# Fitting a minibinder to a mixed nonpolar and charged surface

The site on this Vibrio TetR/AcrR family transcriptional regulator C-terminal domain-containing protein poses a familiar chemical problem. Aromatic and aliphatic side chains lie among histidines and charged groups, so a partner has to cover greasy surface without stranding polar atoms away from water.

Target sequence: MALIYNPSISVEQQLADYLLQKLDFLYHDFGMPLAKMVIGEFIRAPELSEKYLHQLQNHDDKLEQWFADAIEDRKLKMQDPAQMSSMLMCLLNGNFMWPQLVANQEIPSRERRKQIIADIVQLFLDGYRCH

Starting minibinder, 66 residues: MTKEEYKKEFIELIKKLSPEVRIDIFLELAYGYGDSDIDIDFSGSDEEVLEGLKELAEIKSEERNQ

The predicted pose of the binder on its target:
């Protein structure tokens, strides 16, 4: 999955497209089984999760770089790109990953995913967009 | 192949990998960690996705054997 900041495309569209690509992976027949295996390994072996805790808390490296670029282009407020990535990924994972892992909820349609992603992105940008 | 056959092939693939390689793949796909040149379009065909995942698994396995 690629995310390269493009000043000619809205920040809304770039974020929405990237988050949708993440869900295309996660909800693919190959994505959720891999996610369950990895999370299960962390649960069964806490010392393993300690090795990767920094990576799990640092969110998404491509998002961090994208946020840094959007801030430099003055589309977003001067804030910590790592924290912004964490905030956005928490919203995504809370809506789409954790319900599947812990509650085995029905997977929403791709169109429903787009609607929820649009709401997440709008909520996030209301907090971080330059006025 | 059917979707069930592709899913079975994928599960067999990841079970053969070490836990560390499975984690590396997941972290790149879910969290953007890593710098592989493999771009997988998960909205594409199951065949294309599985081939991309095999390539990614080979790259991550080689990195761990270095």
């Amino acid at each position: 999955m690629a995310l390269i900041y493009n000043p000619s495309i809205s920040v809304e569209q770039q974020l929405a497209d990237y988050l949708l690509q993440k869900l295309d992976f996660l909800y693919h027949d190959f994505g959720m089984p891999l996610a369950k295996m990895v999370i299960g390994e962390f649960i069964r072996a806490p010392e393993l999760s300690e090795k990767y805790l920094h990576q799990l808390q640092n969110h998404d490296d491509k998002l961090e770089q994208w946020f840094a670029d959007a801030i430099e282009d003055r589309k977003l407020k001067m804030q910590d790109p790592a924290q912004m990535s964490s905030m956005l990924m928490c919203l995504l994972n809370g809506n789409f990953m954790w319900p599947q892992l812990v509650a085995n909820q029905e997977i929403p349609s791709r169109e429903r995913r787009k609607q929820i992603i649009a709401d997440i992105v709008q909520l996030f940008l209301d907090g971080y967009r330059c006025h | 192949m059917t979707k069930e056959e592709y899913k079975k092939e994928f599960i067999e693939l990841i079970k053969k990998l070490s836990p560390e390689v499975r984690i590396d793949i997941f972290l790149e796909l879910a969290y953007g960690y890593g710098d592989s040149d493999i771009d997988i379009d998960f909205s594409g065909s199951d065949e294309e996705v599985l081939e991309g995942l095999k390539e990614l698994a080979e790259i991550k396995s080689e990195e761990r054997n270095q």

Every structure and binding outcome here comes from computation, not experiment. Substitutions are always in the binder, and each design is compared with the parent sequence, the best one so far.

## Design 1: p.Tyr6Phe + p.Asp46Arg

With p.Tyr6Phe + p.Asp46Arg, the binder is predicted to be weaker than the parent sequence. In helix 1, Tyr6 rests on target Phe30, while Phe6 also reaches target His28 and Asp29. In helix 3, position 46 trades a hydrogen bond to target His28 for a salt bridge to target Asp29, which loses its bridge to binder Lys3. The arginine may simply displace an existing partner.

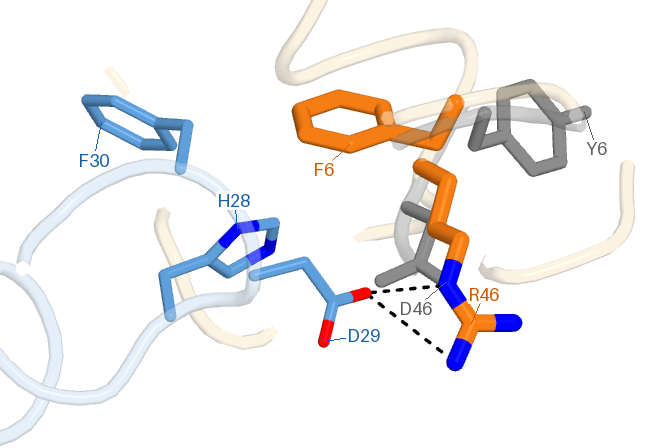
p.Tyr6Phe + p.Asp46Arg, with old side chains gray, new ones orange, and target His28, Asp29 and Phe30 blue. Here and below, any dashes link polar atoms that lie close in one sampled model; the description keeps to bonds found in a majority of the models.

## Design 2: p.Ala30Ser + p.Leu53Asn

For p.Ala30Ser + p.Leu53Asn, predicted binding deteriorates sharply. Ala30 in helix 2 makes a backbone hydrogen bond to target Lys22, and Leu53 in helix 3 lies against target Phe30. The variant cannot be placed reliably. Both substitutions add polarity, which plausibly suits this surface poorly, but either could be responsible.

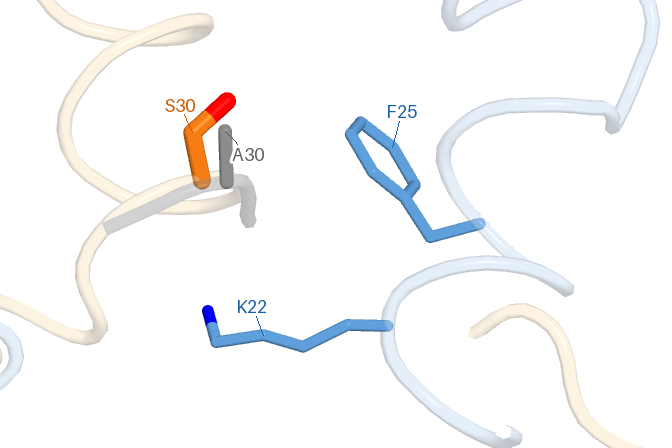
p.Ala30Ser beside target Lys22 and Phe25.

## Design 3: p.Lys7Arg + p.Glu20Phe

The p.Lys7Arg + p.Glu20Phe pair greatly reduces predicted affinity. Lys7 in helix 1 only grazes target Asp29 and Phe30, as Glu20 in helix 2 does target Tyr52. No dependable binding arrangement emerges afterwards, and such marginal contacts do not explain why.

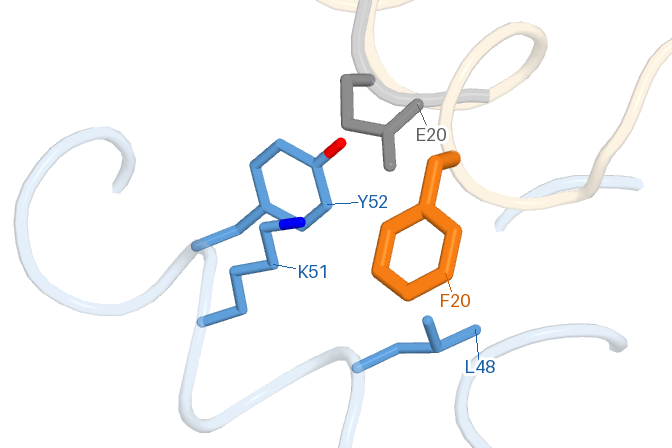
p.Glu20Phe near target Leu48, Lys51 and Tyr52.

## Design 4: p.Phe10Leu + p.Tyr33Phe

The prediction for p.Phe10Leu + p.Tyr33Phe is that binding goes up. In helix 1, Leu10 keeps the contact with target Phe30 and adds target His28 and Asp29. In the binder's loop, Phe33 retains target Gln55 and Asp61 and adds target His59, perhaps settling better without the hydroxyl. Binder Tyr6 now hydrogen-bonds to target His28, although binder Lys3 loses its salt bridge. The credit cannot be divided, and both substitutions enter the parent sequence.

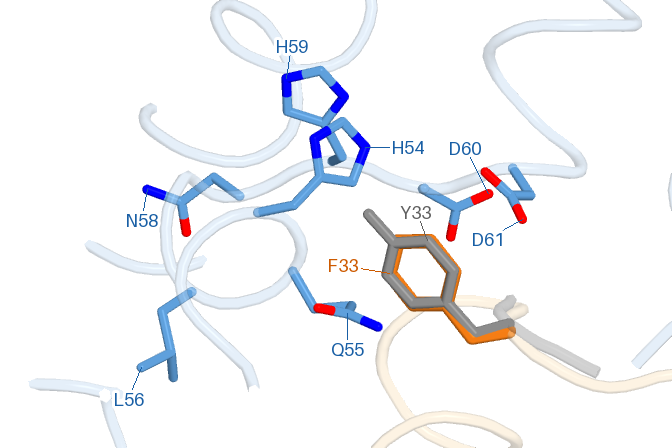
p.Tyr33Phe among target residues including Gln55, His59 and Asp61.

## Design 5: p.Leu10Arg + p.Ala30Phe

When p.Leu10Arg + p.Ala30Phe is modelled, the complex is about as stable as before. Arg10 turns a packing contact with target Asp29 into a salt bridge. Where binder Ala30 rests only on target Phe25, the new ring also covers target Lys22, Leu26, Met89, Leu92 and Met97. Binder Tyr6 loses its hold on target His28, so gains and losses may cancel. The parent sequence stands.

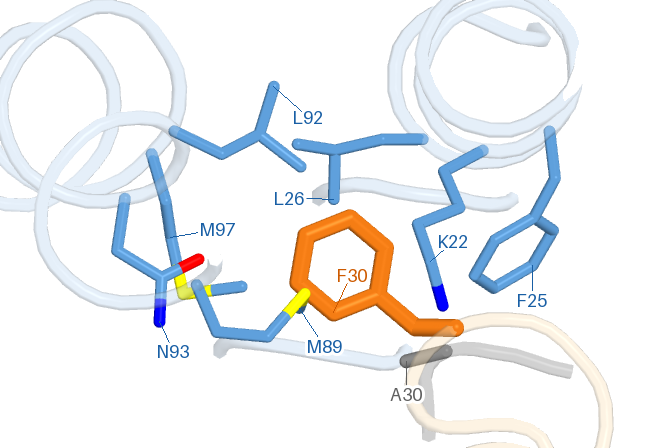
p.Ala30Phe with target Lys22, Phe25, Leu26, Met89, Leu92, Asn93 and Met97.

## Design 6: p.Pro19Asn + p.Arg22Ile

The binder carrying p.Pro19Asn + p.Arg22Ile is predicted to be far weaker than the parent sequence. Both sit in helix 2, where position 19 skims target Glu41 before and after. Arg22 lies across target Leu34 and Met37 and pairs its charge with target Glu41, whereas Ile22 keeps only the methionine contact. That loss is a likely cause, though removing proline may also alter the backbone.

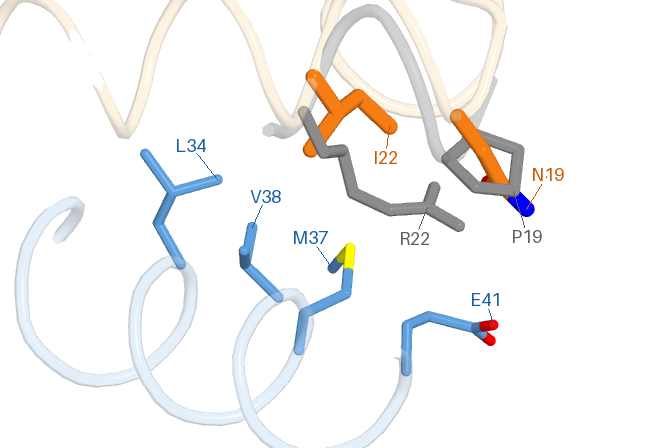
p.Pro19Asn + p.Arg22Ile facing target Leu34, Met37, Val38 and Glu41.

## Design 7: p.Phe33Val + p.Phe42Val

For p.Phe33Val + p.Phe42Val, binding is expected to worsen greatly. In the binder's loop, Val33 keeps target His59 but gives up target Gln55 and Asp61. Val42 retains the old ring's partners, target Asp24, Phe25 and His28, and adds target Phe30. Small branched side chains probably cover less surface than rings, even when they touch the same neighbours.

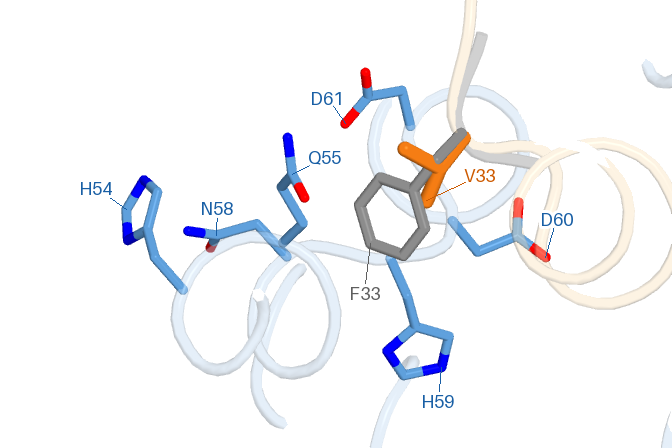
p.Phe33Val near target His54, Gln55, Asn58, His59, Asp60 and Asp61.

## Design 8: p.Ile25Val + p.Leu29Asn

Together, p.Ile25Val + p.Leu29Asn lower computed affinity by a large margin. In helix 2, position 25 still meets target Phe30 and Leu34, and position 29 still meets target Phe25, so the contacts alone offer no explanation. Losing a methyl group and setting an amide against a nonpolar ring could each make burial less favorable.

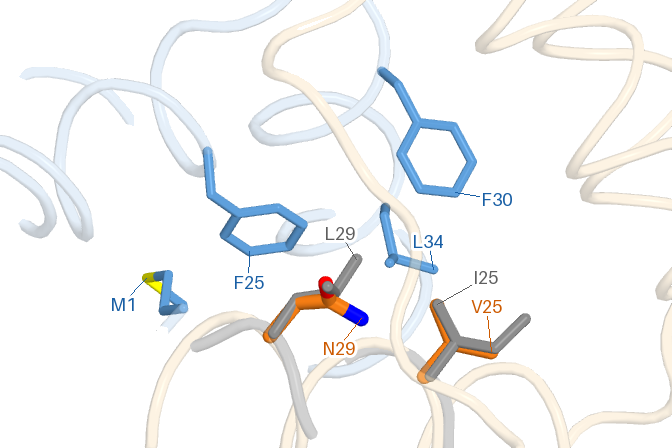
p.Ile25Val + p.Leu29Asn with target Met1, Phe25, Phe30 and Leu34.

## Design 9: p.Tyr6Ser + p.Phe26Arg

The call for p.Tyr6Ser + p.Phe26Arg is that predicted binding is far down. Phe26 in helix 2 nestles among target Phe25, Leu34, Ala35 and Val38, while binder Tyr6 hydrogen-bonds to target His28. Neither replacement holds a consistent contact, and the binder shifts. The cost of burying arginine's charge among nonpolar groups is the likeliest reason, although the serine may contribute.

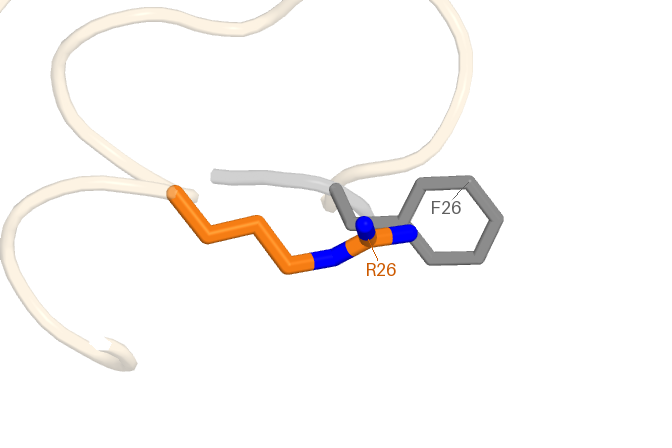
p.Phe26Arg with the old binder laid onto the new pose and no target residue close enough to draw.

## Design 10: p.Arg22Leu + p.Asp39Glu

With p.Arg22Leu + p.Asp39Glu, the modelled complex is destabilized. Leu22 preserves packing against target Leu34 and Met37 but loses the bridge to target Glu41. In the binder's loop, Glu39 keeps a hydrogen bond to the backbone of target Met1, adds one to that of target Ala2, and pairs with target Lys62. These gains apparently cannot offset the lost bridge and binder Ile14's withdrawal from target Leu34 and Met37.

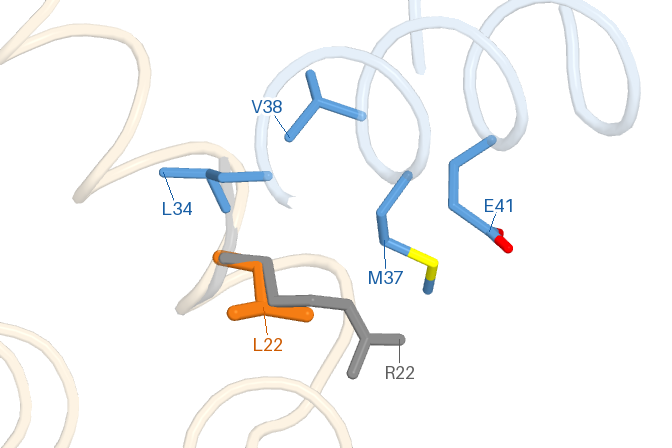
p.Arg22Leu opposite target Leu34, Met37, Val38 and Glu41.

## Design 11: p.Leu10Tyr + p.Ala30Phe

With p.Leu10Tyr + p.Ala30Phe, the binder is predicted to be stronger than the parent sequence. Tyr10 retains target His28, Asp29 and Phe30. Binder Phe30 keeps the backbone hydrogen bond and extends its packing from target Phe25 to target Lys22, Leu26, Met89, Leu92, Asn93 and Met97, a largely nonpolar pocket. Design 5 differs only at position 10, so tyrosine outperforms arginine here, perhaps because a neutral ring suits the neighbouring target rings. Both substitutions are carried forward.

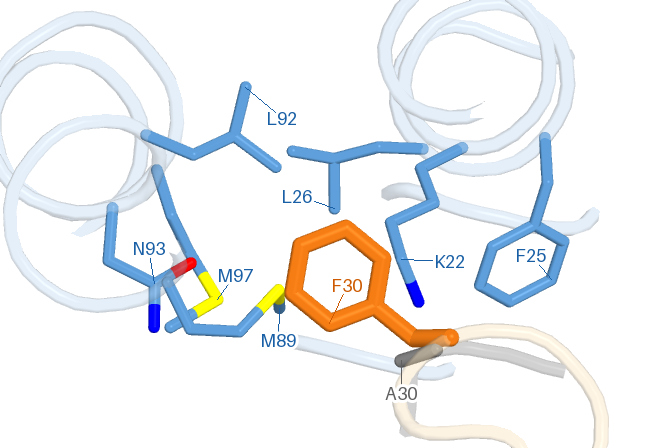
p.Ala30Phe amid target Lys22, Phe25, Leu26, Met89, Leu92, Asn93 and Met97.

## Design 12: p.Lys3Arg + p.Ile25Trp

For p.Lys3Arg + p.Ile25Trp, predicted binding falls steeply. Arg3 in helix 1 maintains the salt bridge that Lys3 makes with target Asp29 in this parent sequence. Trp25 keeps target Leu34 but loses target Phe30. Taken with the earlier valine, this suggests a space sized for isoleucine, though neither substitution is tested alone.

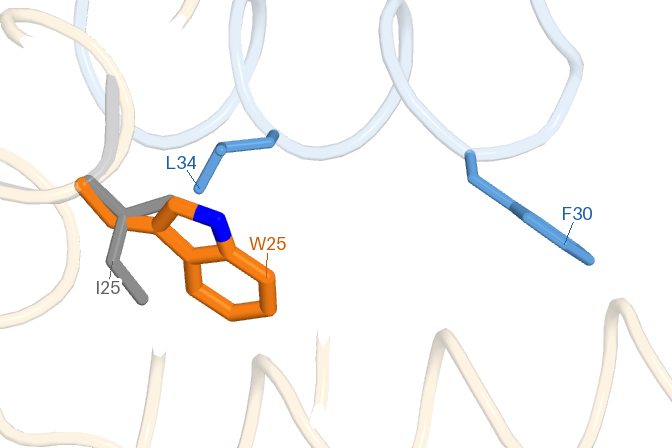
p.Ile25Trp next to target Phe30 and Leu34.

## Design 13: p.Tyr31Arg + p.Leu53Ile

The p.Tyr31Arg + p.Leu53Ile pair strongly reduces expected affinity. Tyr31 in helix 2 leans on target Met89 and hydrogen-bonds to target Asn93. Arg31 instead touches target Asn58 and bonds to the backbone of target Gln55 and His59. Ile53 still meets target Phe30, so suspicion falls mainly on the loss of tyrosine's ring and hydroxyl.

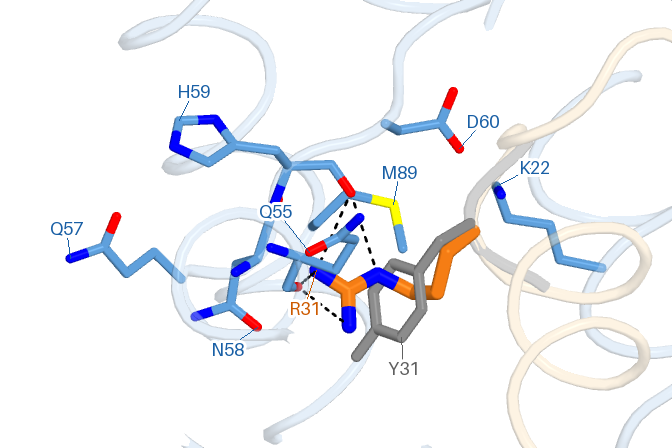
p.Tyr31Arg among target residues including Gln55, Asn58, His59 and Met89.

## Design 14: p.Leu27Ile + p.Phe30Leu

The computed verdict on p.Leu27Ile + p.Phe30Leu is that binding is roughly flat. Ile27 in helix 2 keeps target Tyr52 and Gln55. Leu30 retains target Phe25 and the backbone hydrogen bond but leaves the rest of the pocket, while binder Asp24 gains a hydrogen bond to target Tyr52. Either the ring's extra contacts are worth little or other changes compensate. Neither substitution is kept.

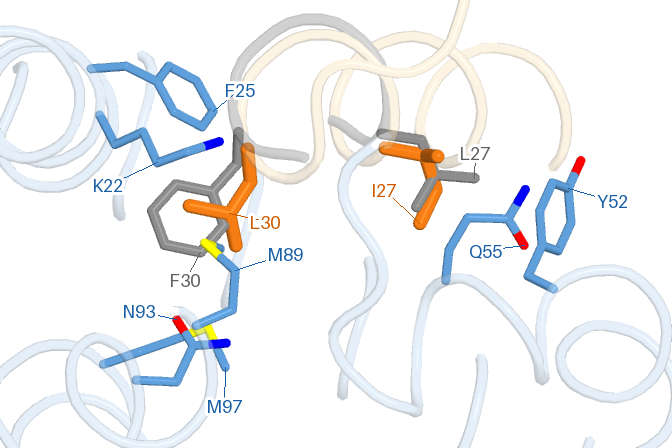
p.Leu27Ile + p.Phe30Leu with target residues including Lys22, Phe25, Tyr52 and Gln55.

## Design 15: p.Leu13Ala + p.Tyr31Asp

When p.Leu13Ala + p.Tyr31Asp is modelled, the complex is severely destabilized. Shortening Leu13 in helix 1 removes its contact with target Phe30. Asp31 loses tyrosine's packing on target Met89 and hydrogen bond to target Asn93, and hovers near target Asp60 and Asp61. Lost packing and an acidic neighbourhood may both count against it.

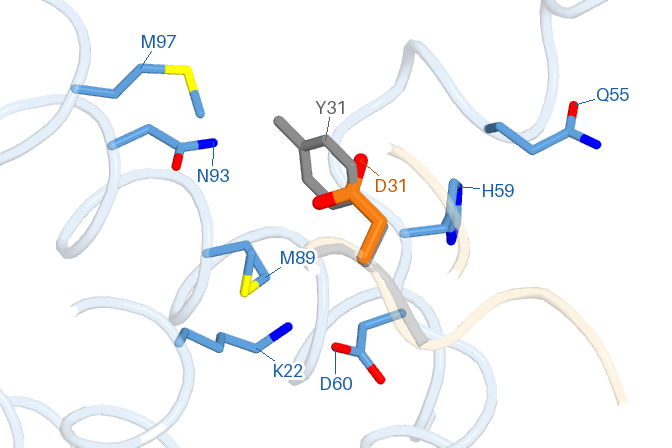
p.Tyr31Asp near target residues including Asp60, Met89 and Asn93.

## Design 16: p.Tyr10Asp + p.Leu53Phe

The binder with p.Tyr10Asp + p.Leu53Phe is predicted to be weaker than the parent sequence. Of tyrosine's packing partners, Asp10 keeps only target Phe30, and it brings a negative charge close to target Asp29. Phe53, like leucine, touches target Phe30, but binder Leu13 and Ile25 no longer do. Repulsion and crowding are both plausible.

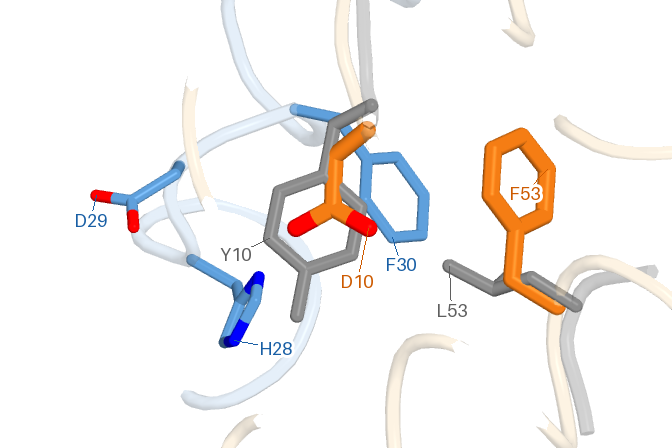
p.Tyr10Asp + p.Leu53Phe around target His28, Asp29 and Phe30.

## The final sequence and what the target wants

Design 11 is the best overall and is predicted to bind far better than the start, from which it differs by p.Phe10Tyr + p.Ala30Phe + p.Tyr33Phe.

Final sequence: MTKEEYKKEYIELIKKLSPEVRIDIFLELFYGFGDSDIDIDFSGSDEEVLEGLKELAEIKSEERNQ

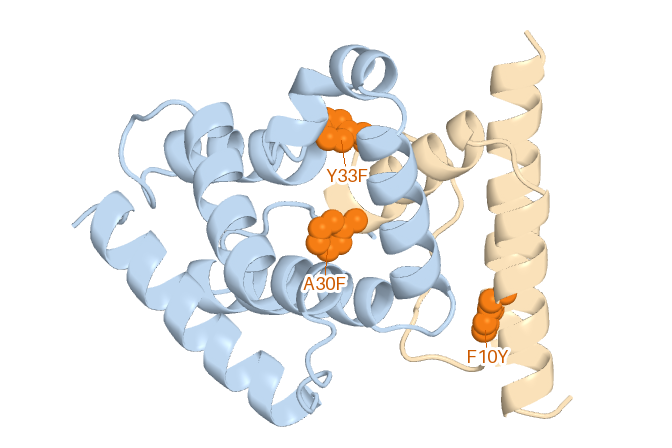
The whole final complex, with the target pale blue, the binder pale orange, and side chains that differ from the start as orange spheres.

Because substitutions come in pairs, most preferences at single positions remain inferences. The predictions favor a nonpolar face on binder helix 2, with Ile25, Phe26 and Leu29 covering target Phe25, Phe30, Leu34 and Val38. Flanking it are side chains that both pack and make a polar bond: binder Arg22 to target Glu41, and binder Tyr31 to target Asn93. Binder position 30 accommodates phenylalanine, with leucine comparable alongside Ile27.

Beyond that helix, they favor binder Tyr10 against target His28, Asp29 and Phe30, leucines at binder positions 13 and 53 around that same target ring, and phenylalanines at binder loop positions 33 and 42.

They disfavor polar or charged groups on the nonpolar face, resizing binder Ile25, shrinking the loop's rings, and placing an acid beside the target's aspartates. A new salt bridge is no assurance of better predicted binding, particularly when an existing interaction is given up with it.